A tyrosine sits on one helix of the target, with a phenylalanine a turn away and acidic residues on either side. The target is a RelE/ParE family toxin of a type II toxin-antitoxin system from an unclassified Bifidobacterium, and the binder is a 113-residue nanobody. The structures and binding effects described here are all computed, not measured.

Target sequence: MKAKNRSGSYKVEILPSALRDVEQIVTYIAKSLENRSAALRYADNFYTTFEDLAQLPYSRPLYGAPGTLIHEYRRESVGNYEIFYWIEEAPRQVTVARVIYARRDISKQLK

Starting nanobody: QVQLVESGGGLVQPGRSLRLSCAASGYLFGLLEIAWYRQAPGKQRELVASILLSGLTNYADSVKGRFTISRDNGKNTVYLQMNSLKPEDTAVYYCNVPRDNYWGQGTQVTVSS

Co-folded model of the target and the binder:
């Protein structure tokens, strides 16, 4: 493969927008669906996934057409939700921008 | 890797207030459940309060209505506001990440006349 997995040692930054997305999802599950145990499992799954991105950030497909967005987004799934992030190789940083319910119009949620 | 540092303990009179702080390092701190435990002399550690990313909180019955846990993810800090302190609240207070079993070194709170 020409594109080898570039693994290990990436810093993960979670933007305030992504933290707010996760907070809203977990609160919705815990309070609106009255399912605290599922809310805790989702919170743990998001955490684990963000740790995995620190190790293997290039392992997921690109999202969107080139030049339509400010960043080159990649997507990763957790249950019914999708995580959108981009990679900056020079600083070895992964930036998580949004976490969106998979059936929404994602083009209106990203810049 | 998370490192936890508690502060804000001290000697206070019954009925007074203290605010404990747990400062953390680590890039994923904002996603972690953070808990406060306490250990009085001769007793086992007991959960006092915990907080999730969503602001979901849990409190021991003995502190409900008196203690409030909160977090400021911009400062990587979790707080325990302790009001109406009683001698029974005397303990070393520890901040803890339950997921990874990380503990701070503790801060002493003493409530006496």
């Amino acid at each position: 493969m020409k594109a080898k997995n570039r693994s290990g040692s990436y810093k993960v930054e979670i933007l305030p927008s992504a933290l707010r997305d996760v907070e809203q999802i977990v609160t919705y599950i815990a309070k609106s669906l009255e399912n605290r145990s599922a809310a805790l499992r989702y919170a743990d799954n998001f955490y684990t996934t963000f740790e995995d991105l620190a190790q293997l950030p290039y392992s997921r497909p690109l999202y969107g057409a080139p030049g339509t967005l400010i960043h080159e987004y990649r997507r990763e799934s957790v249950g019914n939700y999708e995580i959108f992030y981009w990679i900056e190789e020079a600083p070895r940083q992964v930036t998580v921008a949004r976490v969106i319910y998979a059936r929404r119009d994602i083009s209106k949620q990203l810049k | 890797q998370v490192q936890l540092v508690e502060s804000g303990g001290g000697l206070v009179q019954p009925g007074r207030s203290l605010r404990l702080s747990c400062a953390a390092s680590g890039y994923l701190f904002g996603l972690l459940e953070i808990a406060w435990y306490r250990q009085a002399p001769g007793k086992q550690r007991e959960l006092v309060a915990s907080i999730l990313l969503s602001g979901l909180t849990n409190y021991a019955d003995s502190v409900k209505g008196r203690f409030t846990i909160s977090r400021d993810n911009g400062k990587n800090t979790v707080y325990l506001q302790m009001n109406s302190l009683k001698p029974e609240d005397t303990a070393v207070y520890y901040c803890n990440v339950p997921r990874d079993n990380y503990w701070g070194q503790g801060t002493q709170v003493t409530v006496s006349s």

Numbering is sequential along each chain, with no antibody scheme. The starting design, which cannot be placed reliably on the target, is the first running best.

## Candidate 1

The nanobody's CDR1 is edited from glutamate 33 to tyrosine; the glutamate has no dependable contacts. With this edit, binding is expected to decrease relative to the running best. The pose remains uncertain, so contacts offer no explanation.

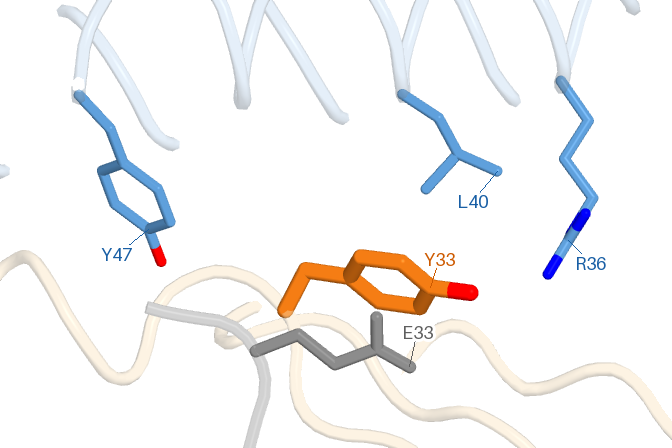
Glutamate 33 to tyrosine near target Arg36, Leu40 and Tyr47, with the old side chain gray, the new one orange and target residues blue. Only one of the repeated predictions is pictured each time, with dashes for its possible hydrogen bonds; some don't hold up in repeat predictions, and the text doesn't count them.

## Candidate 2

This candidate pairs leucine 53 to histidine in CDR2 with arginine 99 to tyrosine in CDR3, neither old residue having known partners. The bottom line is poorer predicted binding. No reliable pose emerges, and the edits' effects cannot be separated.

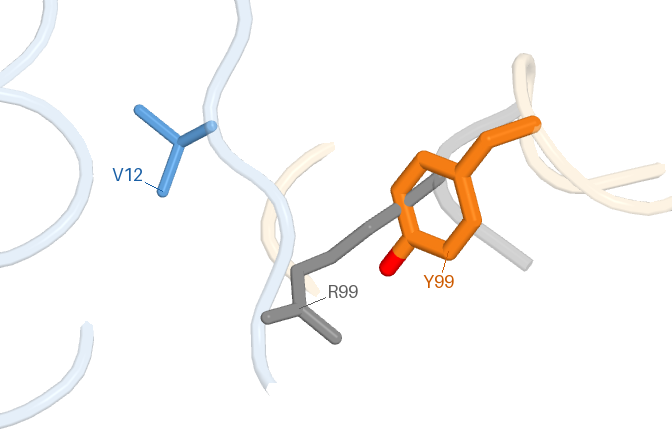
Arginine 99 to tyrosine near target Val12, with the old binder laid onto the new pose.

## Candidate 3

The only edit is arginine 99 to serine, at a CDR3 position whose contacts are still undefined. The variant is predicted to be affinity-lowering. The arginine's charge or reach may matter, but there is no trustworthy structure to confirm it.

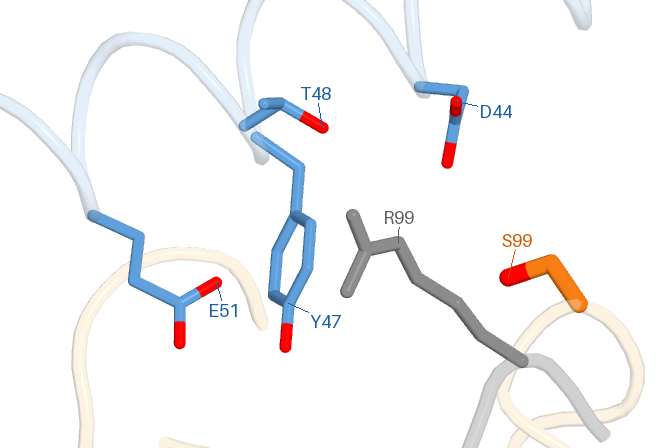
Arginine 99 to serine beside target Asp44, Tyr47, Thr48 and Glu51.

## Candidate 4

Leucine 32 to phenylalanine in CDR1 comes with leucine 53 to glycine in CDR2. Neither leucine has established contacts. The variant shows poorer computed binding. Its placement is also doubtful, and either edit could be responsible.

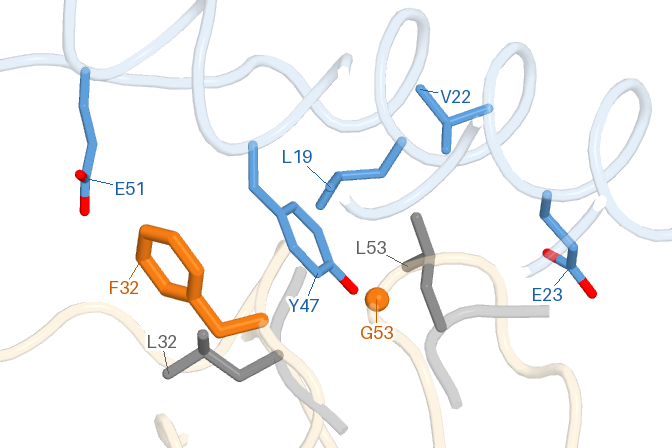
Leucine 53 to glycine and leucine 32 to phenylalanine, with target Leu19, Val22, Glu23, Tyr47 and Glu51.

## Candidate 5

The edits are leucine 31 to phenylalanine in CDR1 and arginine 99 to glycine in CDR3, again without known partners. In the modelled complex, the pair is an affinity-reducing change. The pose stays unresolved, leaving the cause open.

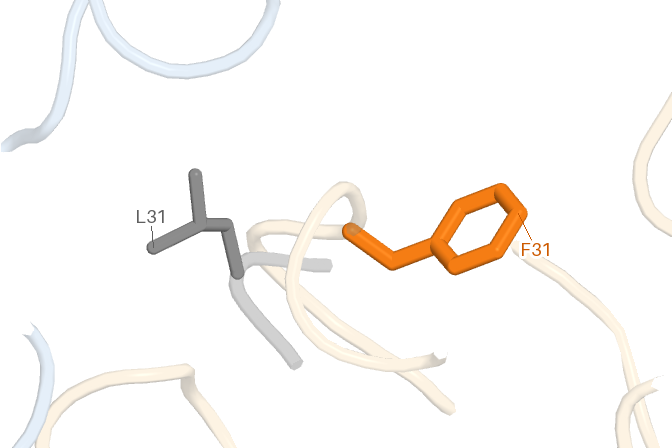
Leucine 31 to phenylalanine, with the old binder laid onto the new pose and no target residue near enough to draw.

## Candidate 6

Asparagine 58 to aspartate adds a negative charge to CDR2 of the still unplaced starting design. This counts as a predicted winner by a large margin, and it becomes the running best.

The nanobody now has a defined pose. Its Leu28 lies against a hydrophobic patch on the target, and its Arg99 reaches acidic residues on the helix bearing target Tyr47. Asp58 itself makes no lasting contact, so direct interactions do not explain the gain. Longer-range attraction to target Arg36 is one possibility.

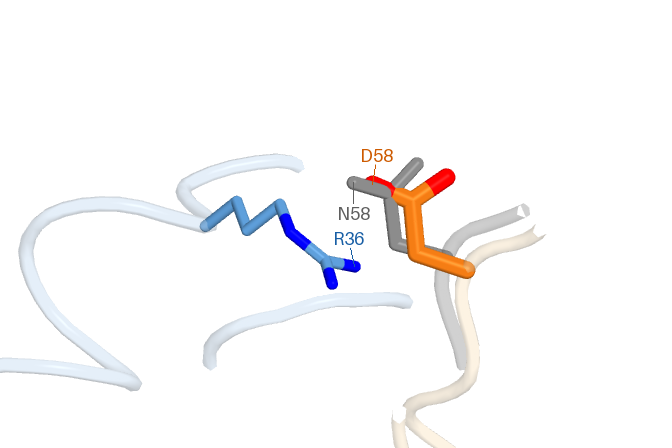
Asparagine 58 to aspartate, shown with target Arg36.

## Candidate 7

Leucine 28 to isoleucine alters a CDR1 residue that rests against target Val12, Ile14, Tyr47 and Phe50. Binding is expected to fall sharply relative to the running best. The pose becomes unreliable again. Isoleucine is similarly hydrophobic but branches closer to the backbone, which this version of the loop may accommodate poorly.

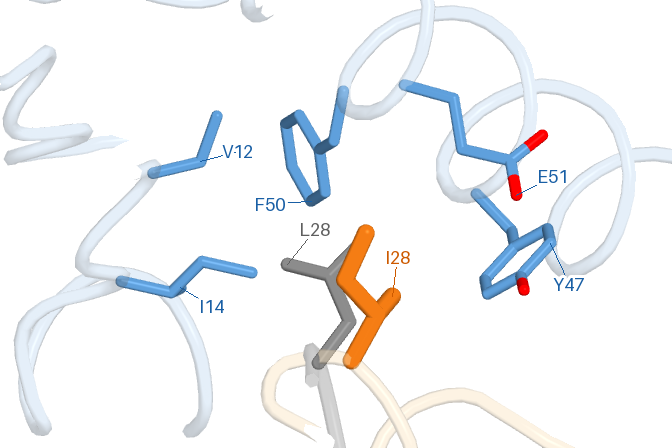
Leucine 28 to isoleucine among target Val12, Ile14, Tyr47, Phe50 and Glu51.

## Candidate 8

This candidate combines tyrosine 27 to isoleucine in CDR1 with arginine 99 to methionine in CDR3. The tyrosine leans on target Val12. The arginine forms salt bridges with target Asp44 and Glu51, lies against Tyr47 and hydrogen-bonds to Thr48.

The upshot is much poorer predicted binding, with no dependable pose. Methionine cannot form salt bridges, a plausible cause, although neither edit is tested alone.

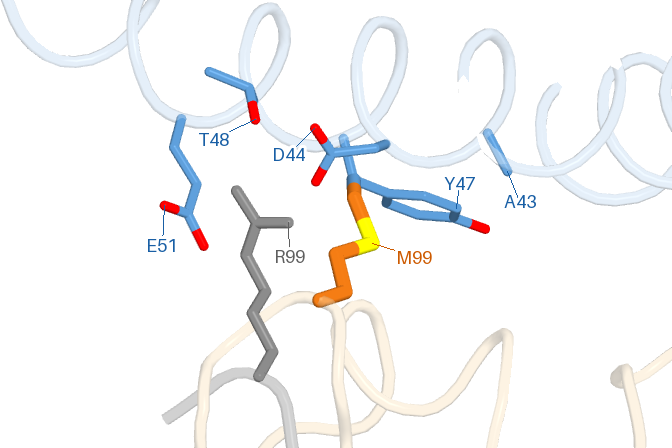
Arginine 99 to methionine beside target Ala43, Asp44, Tyr47, Thr48 and Glu51.

## Candidate 9

Isoleucine 34 to methionine changes a CDR1 residue with no consistent target contact. The variant is predicted to be strongly affinity-lowering, and its placement becomes uncertain. Contacts do not account for this; the isoleucine may support the loop from within the nanobody.

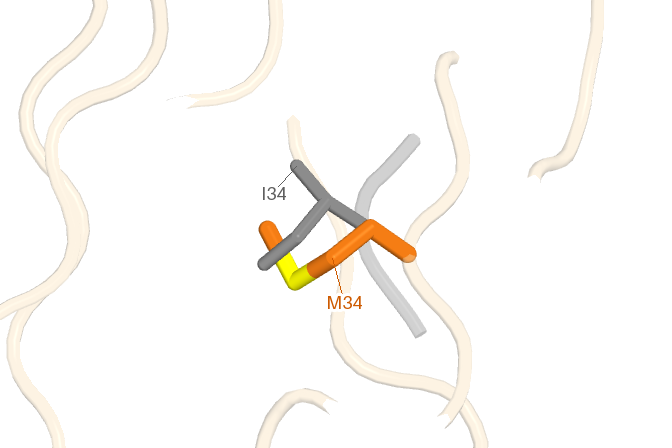
Isoleucine 34 to methionine, with no target residue close enough to draw.

## Candidate 10

The edits are glycine 30 to serine in CDR1 and glycine 55 to serine in CDR2. Gly30 grazes target Leu19, while Gly55 makes a backbone hydrogen bond to target Lys31. The variant shows better computed binding and becomes the running best, keeping Asp58.

Ser30 now sits against target Leu19, and nanobody Tyr27 gains a backbone hydrogen bond to target Tyr47. Ser55 loses the glycine's bond and only brushes target Glu23 and Lys31. Closer packing or less flexible loops could explain the gain, but neither serine can take sole credit.

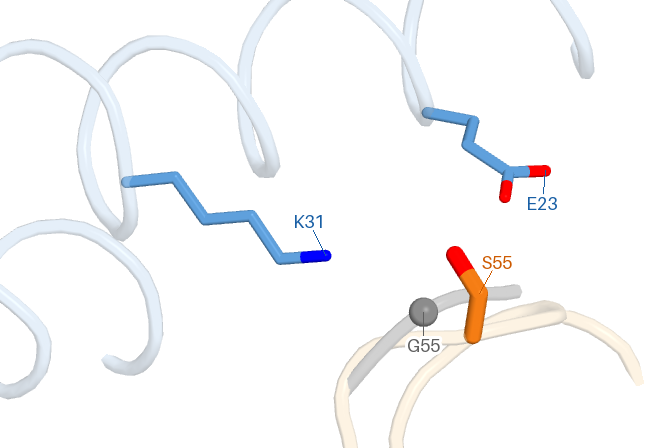
Glycine 55 to serine near target Glu23 and Lys31.

## Candidate 11

Tyrosine 27 to threonine shrinks a CDR1 residue that contacts target Val12 and Glu51 and bonds through its backbone to Tyr47. In the modelled complex, this is an affinity-neutral change, and it is not carried forward. Thr27 just skims target Tyr47, while nanobody Leu28 picks up contact with target Glu51. The ring seems dispensable, perhaps because its neighbor compensates.

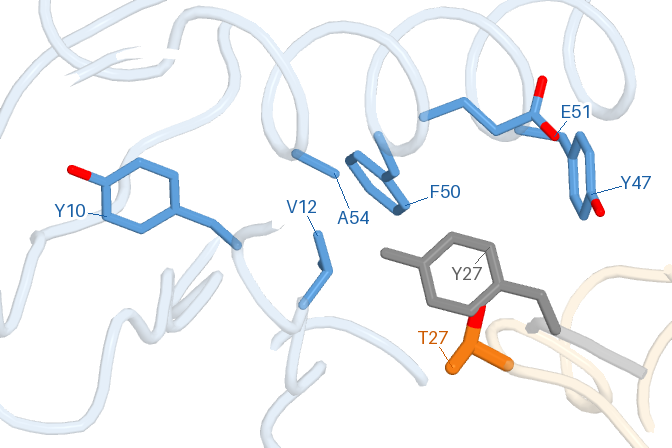
Tyrosine 27 to threonine among target Tyr10, Val12, Tyr47, Phe50, Glu51 and Ala54.

## Candidate 12

Serine 55 to proline replaces a CDR2 residue in light contact with target Glu23 and Lys31. The edit counts as neutral for predicted binding, so the serine stays. Pro55 presses against target Glu23, but nanobody Ser54 loses a hydrogen bond to that same glutamate. The gain and loss may cancel.

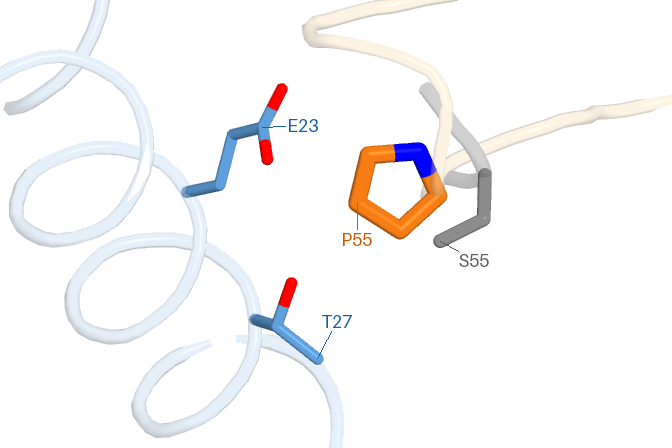
Serine 55 to proline near target Glu23 and Thr27.

## Candidate 13

Threonine 57 to histidine edits a CDR2 residue that only just reaches target Arg36. Binding is expected to stay about level with the running best, which is retained. The histidine's contact with Arg36 is similarly faint, suggesting a peripheral position. Nanobody Ser54 gains a backbone hydrogen bond to target Glu23 without evident benefit.

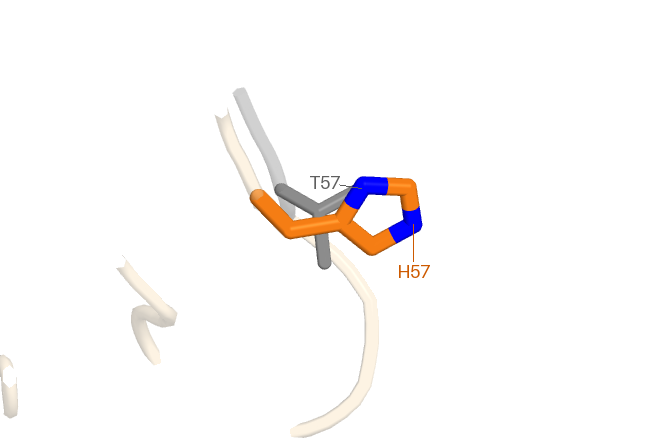
Threonine 57 to histidine, with no target residue within drawing range.

## Candidate 14

Leucine 31 to aspartate replaces a CDR1 side chain nestled against target Ile14, Tyr47 and Phe50. The bottom line is far poorer predicted binding. The nanobody can no longer be placed with confidence. A carboxylate in this hydrophobic patch would probably have to shed water without finding a compensating charge.

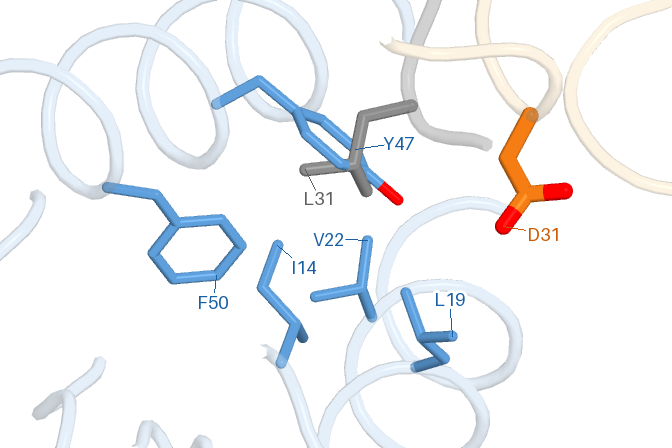
Leucine 31 to aspartate among target Ile14, Leu19, Val22, Tyr47 and Phe50.

## Candidate 15

Arginine 99 to tyrosine is now tried alone. The CDR3 arginine pairs with target Asp44 and Glu51, rests on Tyr47 and hydrogen-bonds to Thr48. The variant is predicted to be affinity-lowering.

Tyr99 lies against target Asp44 and Tyr47 and keeps a bond to Thr48, but the arginine's salt bridges are gone. A new one between nanobody Glu33 and target Arg36 apparently does not make up for them, suggesting that positive charge matters at position 99.

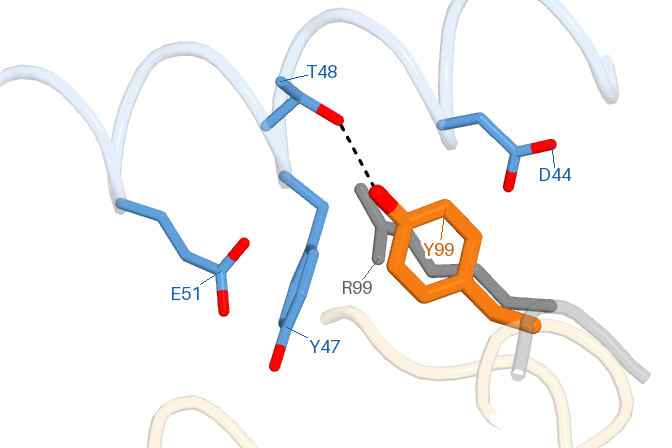
Arginine 99 to tyrosine beside target Asp44, Tyr47, Thr48 and Glu51.

## Candidate 16

CDR1 takes both leucine 28 to isoleucine and leucine 32 to phenylalanine. Leu28 contacts target Ile14, Tyr47 and Phe50, and Leu32 also meets Tyr47. The variant shows much poorer computed binding.

Ile28 keeps target Ile14 and Tyr47 but loses Phe50. Phe32 still meets target Tyr47, while nanobody Tyr27 loses its backbone bond to that residue. The bulkier ring may displace the loop, though this candidate alone cannot separate the edits.

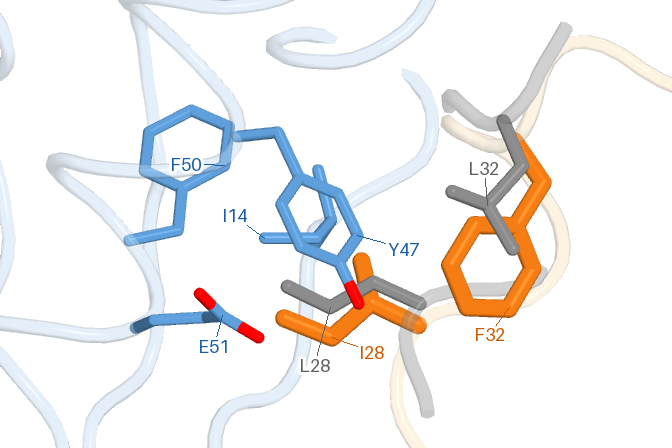
Leucine 28 to isoleucine and leucine 32 to phenylalanine, with target Ile14, Tyr47, Phe50 and Glu51.

## Candidate 17

Leucine 28 to glutamate changes the same CDR1 contact with target Ile14, Tyr47 and Phe50. In the modelled complex, this is an affinity-reducing change.

Glu28 makes only glancing contact with target Val12 and Tyr47, and nanobody Tyr27 loses its backbone bond to Tyr47. Nanobody Leu31 and Leu52 gain packing against target Val22 and Leu40, respectively. An acid probably suits neither the hydrophobic patch nor nearby target Glu51.

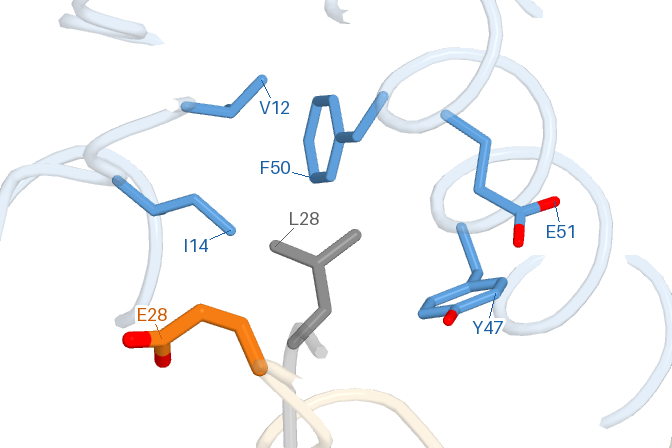
Leucine 28 to glutamate among target Val12, Ile14, Tyr47, Phe50 and Glu51.

## Candidate 18

Leucine 28 to isoleucine is tried alone on the design carrying Ser30 and Ser55, where the leucine touches target Ile14, Tyr47 and Phe50. The edit counts as a predicted winner and becomes the running best.

Ile28 fits against target Tyr47, Phe50 and Glu51 and makes a backbone hydrogen bond to Tyr47. Nanobody Tyr27 gives up its own bond to Tyr47 and its contact with target Val12. Meanwhile, nanobody Leu31 reaches target Val22, and Arg99 adds a hydrogen bond to the backbone of target Asp44.

Candidate 7 differs only in lacking the serines, so one or both probably let the binder settle in a way that suits isoleucine. Candidate 16 differs only in carrying Phe32, which implicates that ring in its large predicted loss.

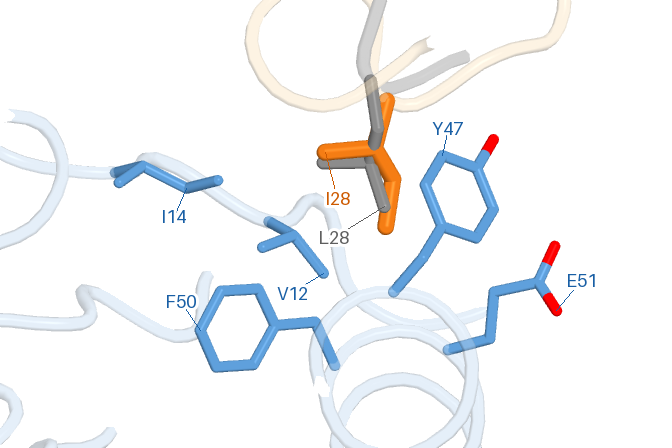
Leucine 28 to isoleucine beside target Val12, Ile14, Tyr47, Phe50 and Glu51.

## The overall best

Candidate 18 is the overall best, with a confidently modelled interface and far better predicted binding than the start. It carries leucine 28 to isoleucine, glycine 30 to serine, glycine 55 to serine and asparagine 58 to aspartate.

Final nanobody: QVQLVESGGGLVQPGRSLRLSCAASGYIFSLLEIAWYRQAPGKQRELVASILLSSLTDYADSVKGRFTISRDNGKNTVYLQMNSLKPEDTAVYYCNVPRDNYWGQGTQVTVSS

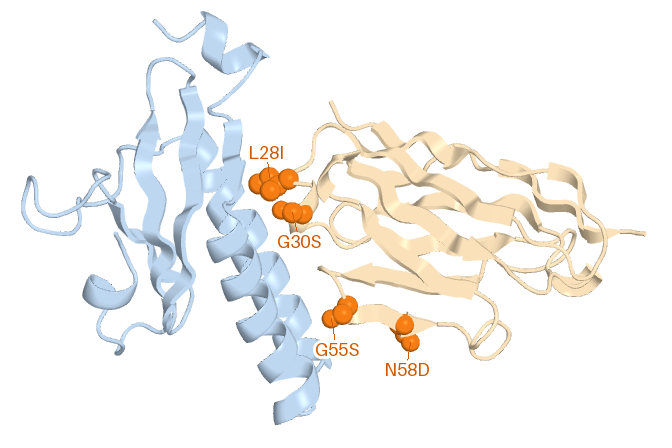
The whole final complex, with the target pale blue, the binder pale orange and the side chains that differ from the start as orange spheres.

## What the target wants

The predictions favor aliphatic side chains around target Tyr47 and the adjoining patch of Ile14, Val22 and Phe50. Nanobody Ile28, Leu31 and Leu32 supply them, with Ser30 against target Leu19. The choice between leucine and isoleucine at position 28 depends on the surrounding loops. At position 99, the predictions favor arginine, which can lie along target Tyr47 while pairing with Asp44 and Glu51.

CDR2 extends the modelled interface, although its contact residues are not tested singly. Leu52 meets target Ala43, Leu53 meets target Glu23 and Val26, Leu56 meets target Ala30, and Ser54 hydrogen-bonds to target Glu23. Nanobody Asp58 and Ile34 are favored despite lacking steady contacts, while positions 27, 55 and 57 tolerate threonine, proline and histidine, respectively.

The predictions argue against acidic side chains at nanobody positions 28 and 31, phenylalanine at 32 alongside Ile28, methionine at 34, and giving up the positive charge at 99.